The target is the pyridoxamine 5'-phosphate oxidase putative domain-containing protein from Actinomycetes.

Target sequence: MNNEDSPINAVEEDTCWGYLDTAPVGRLATSVDDQPEIFPVNYVVDGPSVVFRTAEGSKLDEIVRNHAVAFEADGWKEEGGWSVVLRGTAEVITGTDELARCEKLPLRPWIPTAKKTWVRIEPDTITGRTFAFGPEPTS

Starting nanobody, numbered sequentially along its chain: QWQLVESGGGLVQAGGSLRLSCTASGFLVEMYFMGWYRQTAGNEREWVAFITRSGSINYADSVKGRFTISRDNAKNTVYLQMNSLKPEDTAVYYCAAIDYERIKRSWGQGTPVTVSS

Modelled complex:
């Protein structure tokens, strides 16, 4: 039996969404022709999904092909931190009612652009960890 | 110091309704991820519903369409409206919030709900 508290703990799926809800920026990972890329995106949690905007004509245009993606966000405070990884499928939002709802989401824009494509990441898996900061354990 | 106090539990017949309340002190419910959970004897707590800071909502499949989470920021209270109750909904119901500054979840004491057949 381990007599020490773990400095890293897995968290339940619902808690992962709670942590994601706190950060304005995450990292989207894509792969096209075995070429991995990472893009910072401003995002918002919308139910059990992540929604973000991207510029039309960007490298993120590959996402419109219903690609598998990974997404990560993290944060830290004085006493500890968290990290959440989501794997899923990115899809462009095209329905009129859904687009109208997206325009009301509290997305915290990072960089204004003249044209916006809304993208939803539908999760297949979501995992997360918390970590506690403190003095090194005594042996 | 954060406190969460659940109320509104009790005994109800199957098919009936109850509204649970979770009143918070020490923080504003609108500023944090809030959730309802339930626990039956001998089992782990299971997630029931959540509401995010932005107001985005999700439900466990077992309660979707029957339960509704909401919050009243003026009363600093989160609700769980439970309709079409089944004996399987019998549990102690807990409200919880994520304390982002301390990277932990804060729990209420729970309110028992019994649904009779």
């Amino acid at each position: 039996m381990n007599n020490e508290d773990s400095p890293i703990n897995a968290v339940e799926e619902d808690t992962c969404w709670g942590y994601l809800d706190t950060a304005p920026v995450g990292r989207l990972a894509t792969s096209v022709d075995d070429q991995p890329e990472i893009f910072p995106v401003n995002y918002v949690v919308d139910g059990p999904s992540v929604v973000f905007r991207t510029a039309e004509g960007s490298k993120l245009d590959e996402i419109v092909r219903n690609h598998a993606v990974a997404f990560e966000a993290d944060g830290w405070k004085e006493e500890g931190g968290w990290s959440v990884v989501l794997r899923g499928t990115a899809e462009v939002i095209t329905g009129t009612d859904e687009l109208a709802r997206c325009e009301k989401l509290p997305l915290r824009p990072w960089i204004p652009t003249a044209k916006k494509t809304w993208v939803r990441i539908e999760p297949d898996t979501i995992t997360g960890r918390t970590f506690a900061f403190g003095p090194e354990p005594t042996s | 110091q954060w406190q969460l106090v659940e109320s509104g539990g009790g005994l109800v017949q199957a098919g009936g309704s109850l509204r649970l309340s979770c009143t918070a002190s020490g923080f504003l419910v609108e500023m944090y991820f809030m959730g309802w959970y339930r626990q039956t004897a001998g089992n782990e707590r299971e997630w029931v519903a959540f509401i995010t800071r932005s107001g985005s909502i999700n439900y466990a499949d077992s309660v979707k369409g029957r339960f509704t989470i909401s919050r009243d920021n003026a009363k600093n209270t989160v609700y769980l409206q439970m309709n079409s109750l089944k004996p399987e909904d019998t549990a102690v119901y807990y409200c919880a919030a994520i304390d982002y500054e301390r990277i932990k979840r804060s729990w209420g004491q729970g309110t028992p709900v019994t649904v009779s057949s």

All structures and binding changes here are computed predictions, not laboratory measurements.

## T to L at position 52

The first mutant changes T to L at position 52, in the nanobody's CDR2, and is expected to be a stronger binder. Threonine touches only the target's D21, while leucine also reaches W17 and V45, probably burying more nonpolar surface. Elsewhere, binder F50 gains contact with target D14, and binder I98 loses target G18. This mutant becomes the parent, the best design so far, on which new substitutions are made and judged.

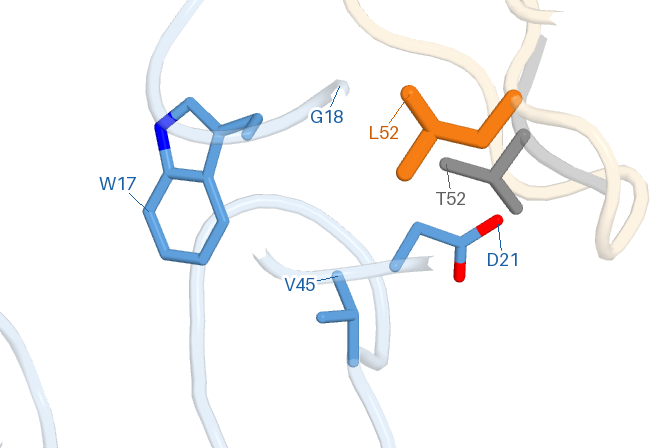
T to L at position 52, with the old side chain in gray, the new one in orange, and target W17, G18, D21 and V45 in blue. Only one of the repeated predictions is pictured each time, with dashes for its possible hydrogen bonds; some don't hold up in repeat predictions, and the text doesn't count them.

## F to W at position 33

Changing F to W at position 33, in CDR1, is predicted to be very harmful. Phenylalanine rests against D14 and G18 on a target helix. With tryptophan, the nanobody cannot be placed reliably, perhaps because the larger ring has no room.

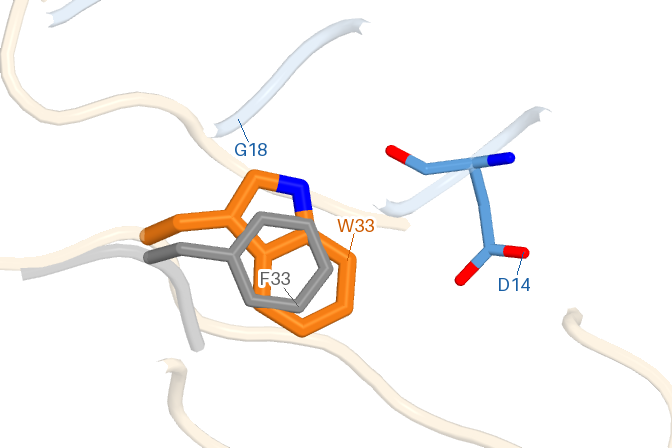
F to W at position 33, beside target D14 and G18.

## Y to L at position 100

In CDR3, Y to L at position 100 is predicted to be helpful. Tyrosine lies against target Y19 and T22, whereas leucine meets G18 and Y19 and makes a backbone hydrogen bond to Y19. The smaller side chain may let the loop settle closer to the helix.

Binder W47 also gains packing and a hydrogen bond with target E13, and binder N58 reaches target G47. In exchange, binder L52 loses target V45, binder I98 loses target T15, and binder R53 loses its backbone hydrogen bond to target D21. This mutant is the new parent.

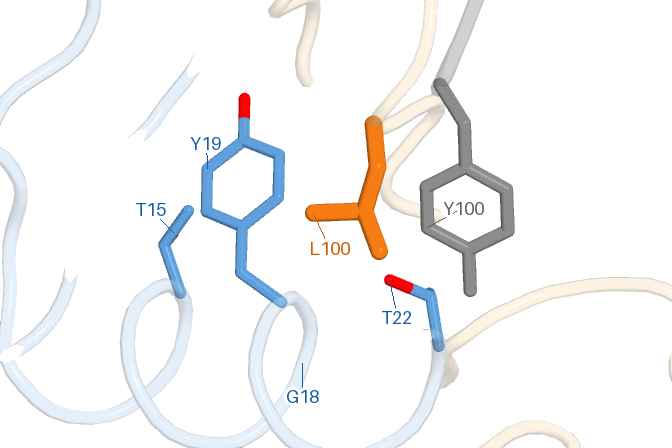
Y to L at position 100, with target T15, G18, Y19 and T22.

## R to F at position 105

With R to F at position 105, also in CDR3, the nanobody is expected to be a much weaker binder. Arginine forms a salt bridge with target D14 and a hydrogen bond with T15. Phenylalanine can supply neither, which may be why no convincing complex emerges.

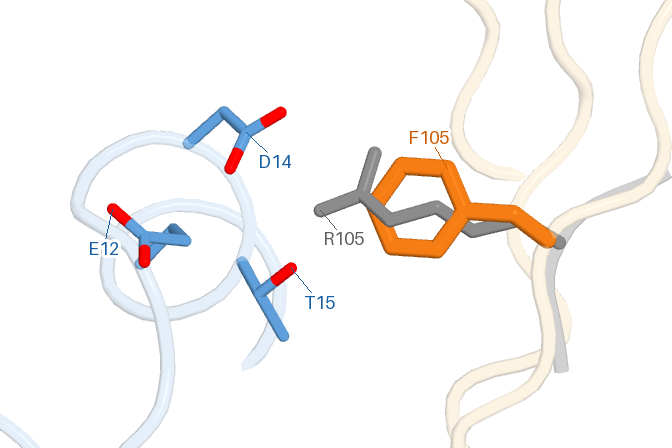
R to F at position 105, near target E12, D14 and T15.

## R to N at position 105

Substituting R to N at position 105 is predicted to be harmful. Asparagine is polar but short and neutral, and it replaces arginine's bonds to target D14 and T15 with no lasting contact. The hydrogen bonds from binder W47 to target E13 and from binder L100 to target Y19 also disappear.

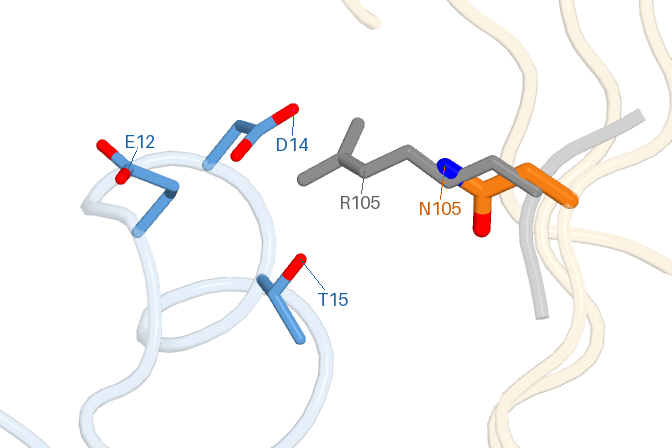
R to N at position 105, near target E12, D14 and T15.

## N to I at position 58

The CDR2 mutant with N to I at position 58 is expected to be a weaker binder. Isoleucine keeps asparagine's contacts with target G47 and P48 and adds W17. However, binder W47 lets go of target E13, and binder S56 moves its hydrogen bond from the target's G47 backbone to that of V45. These disturbances seem to outweigh the added packing.

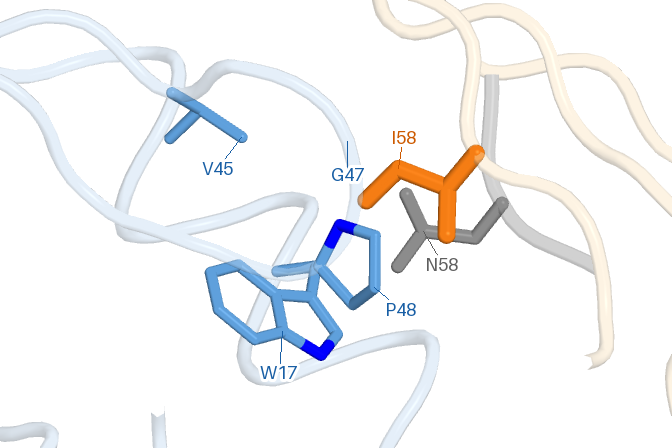
N to I at position 58, with target W17, V45, G47 and P48.

## F to W at position 50

Changing F to W at position 50, in CDR2, is predicted to be strongly harmful. Phenylalanine sits against target D14 and W17. Tryptophan keeps W17 but trades D14 for G47, and binder W47 loses target E13. The extra bulk may push this face of the nanobody off the helix.

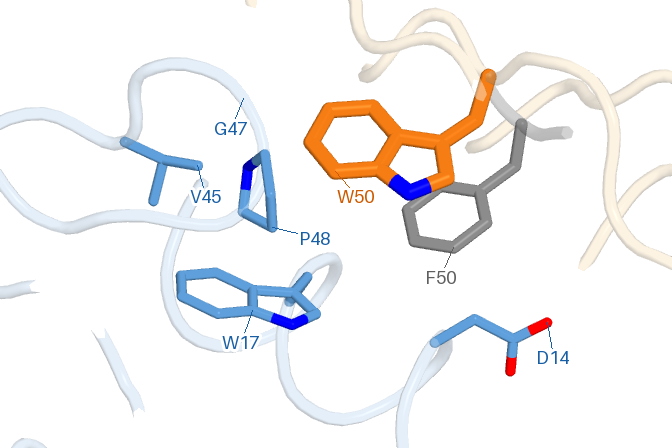
F to W at position 50, among target D14, W17, V45, G47 and P48.

## F to R at position 33

The mutant with F to R at position 33 is expected to be a far weaker binder. The parent's phenylalanine touches target D14, T15 and G18. Arginine could in principle pair with that aspartate, yet no dependable binding arrangement results. Like tryptophan, it may be too large.

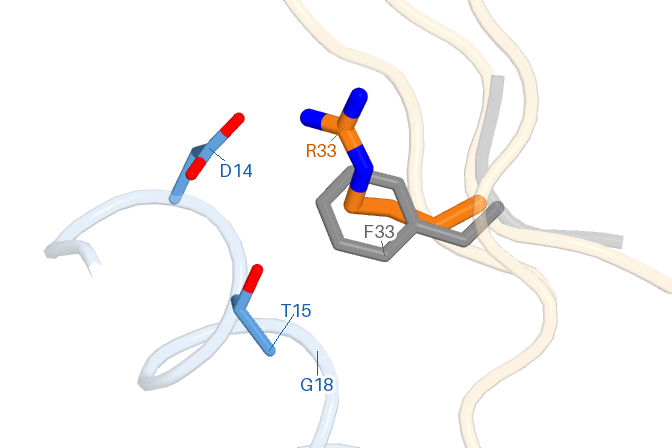
F to R at position 33, beside target D14, T15 and G18.

## N to L at position 58

Substituting N to L at position 58 is predicted to be very harmful. Like isoleucine, leucine adds target W17 to the existing G47 and P48 contacts, while binder W47 loses target E13. This time binder F50 also loses target W17, suggesting that leucine displaces a useful neighbor.

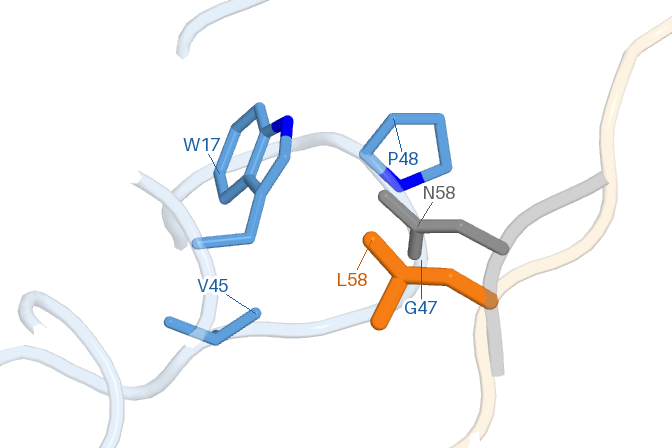
N to L at position 58, with target W17, V45, G47 and P48.

## N to R at position 58

With N to R at position 58, a much weaker binder is expected. Arginine keeps target G47 but gives up P48. Binder W47 and F50 again lose target E13 and W17 respectively, so the long side chain appears to cause the same disruption with no new packing.

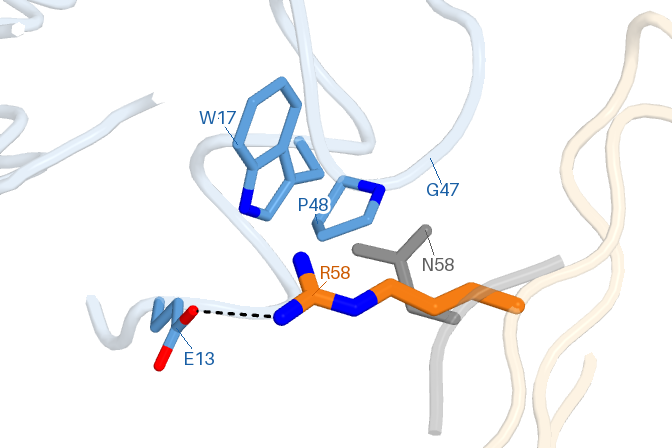
N to R at position 58, with target E13, W17, G47 and P48.

## S to Y at position 56

In CDR2, S to Y at position 56 is predicted to be severely harmful. Serine's hydroxyl hydrogen-bonds to the backbone of G47 in a target loop. Tyrosine holds its hydroxyl much farther out, on a ring that probably cannot fit, and the nanobody's placement becomes uncertain.

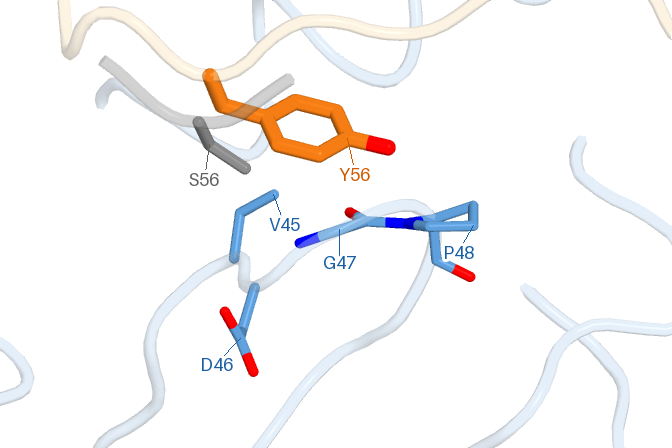
S to Y at position 56, beside target V45, D46, G47 and P48.

## N to F at position 58

Changing N to F at position 58 is predicted to be harmless, with no clear gain. The ring keeps target G47 and P48 and adds W17 and V45. Unlike the other replacements here, it leaves neighboring contacts intact, which may be why it is tolerated. The parent keeps asparagine.

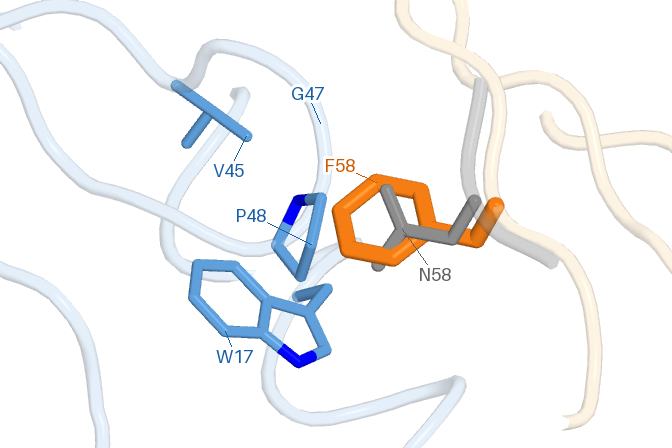
N to F at position 58, with target W17, V45, G47 and P48.

## L to E at position 52

The mutant carrying L to E at position 52 is expected to be a far weaker binder. Leucine nestles against target W17 and D21, whereas glutamate yields no trustworthy complex. It likely sacrifices nonpolar packing while bringing a negative charge up to the aspartate.

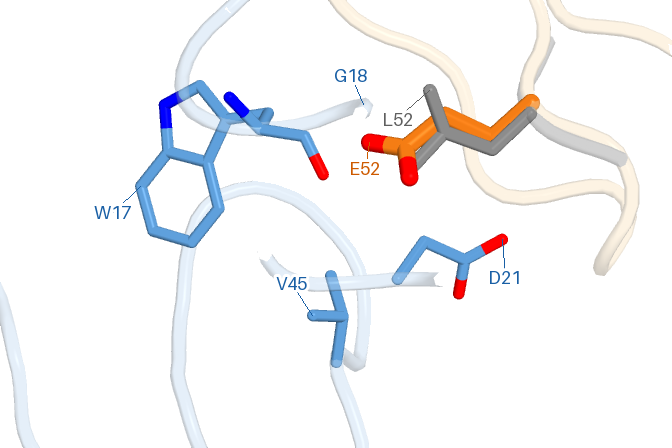
L to E at position 52, near target W17, G18, D21 and V45.

## L to K at position 100

Substituting L to K at position 100 is predicted to be highly harmful. Leucine covers target G18 and Y19, but with lysine the bound structure is uncertain. Burying a charge against this uncharged patch is probably costly.

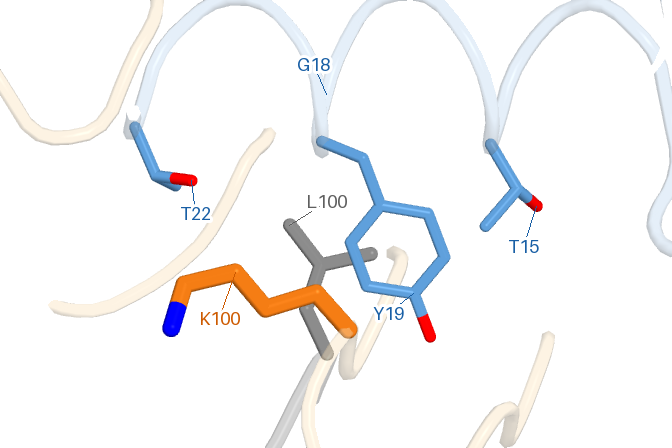
L to K at position 100, with target T15, G18, Y19 and T22.

## R to K at position 105

With R to K at position 105, the mutant is expected to bind about as well as the parent. Lysine keeps the salt bridge to target D14 but not the hydrogen bond to T15. Alongside the phenylalanine and asparagine mutants, this suggests that positive charge matters most. Arginine stays in the parent.

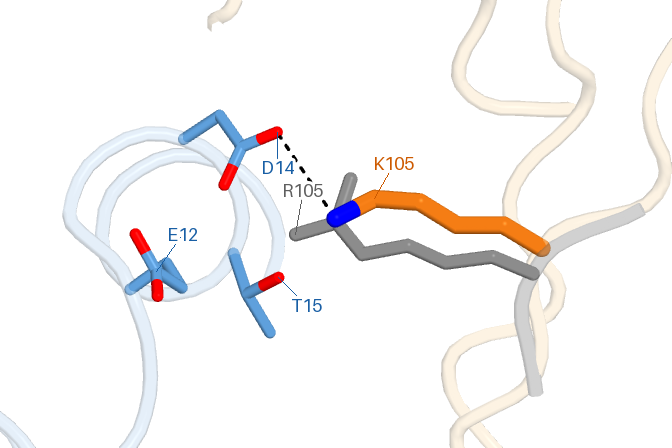
R to K at position 105, near target E12, D14 and T15.

## F to E at position 33

Changing F to E at position 33 is predicted to be helpful, and the substitution is kept. Phenylalanine's packing against target D14, T15 and G18 vanishes, and glutamate sits near the similarly charged D14. Binder N58 also loses target G47. These contacts do not explain the improvement.

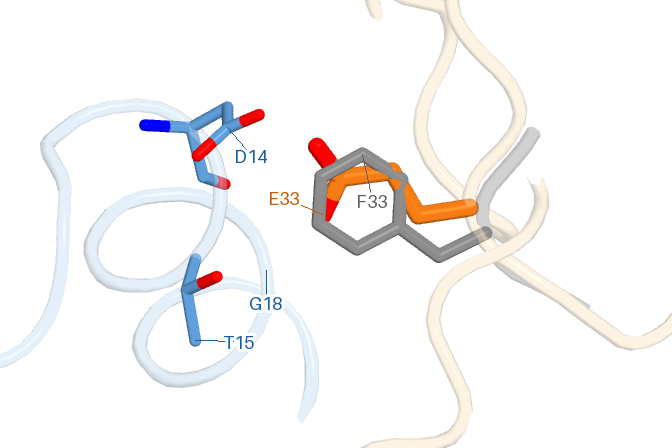
F to E at position 33, beside target D14, T15 and G18.

## What the predictions favor

The best design combines E33, L52 and L100, and is expected to be a much stronger binder than the starting nanobody, with a confidently modelled interface.

Its sequence: QWQLVESGGGLVQAGGSLRLSCTASGFLVEMYEMGWYRQTAGNEREWVAFILRSGSINYADSVKGRFTISRDNAKNTVYLQMNSLKPEDTAVYYCAAIDLERIKRSWGQGTPVTVSS

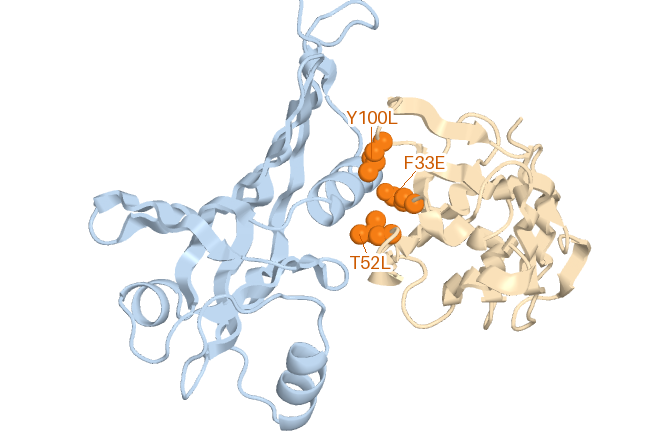
The whole final complex, with the target in pale blue, the binder in pale orange, and side chains that differ from the start as orange spheres.

The predictions favor a binder that covers the target helix from E13 to D21 with moderately sized nonpolar side chains. Leucine suits binder position 52, against target W17 and D21, and position 100, against target G18 and Y19. Phenylalanine suits position 50. Position 105 needs a positive charge for target D14, and a small serine at 56 serves the target's G47 backbone.

Glutamate is the best residue tried at binder position 33, for unclear reasons, while asparagine or phenylalanine works at 58. Binder Y37, W47, S54, E101 and I103 contact target D14, E13, D21, K77 and T130 respectively, though no mutant tests their importance.

The predictions argue against larger rings at binder positions 33, 50 and 56, arginine at 33, glutamate at 52, lysine at 100, and neutral residues at 105. They also disfavor isoleucine, leucine and arginine at 58, where preserving the neighbors' contacts seems to matter more than adding new ones.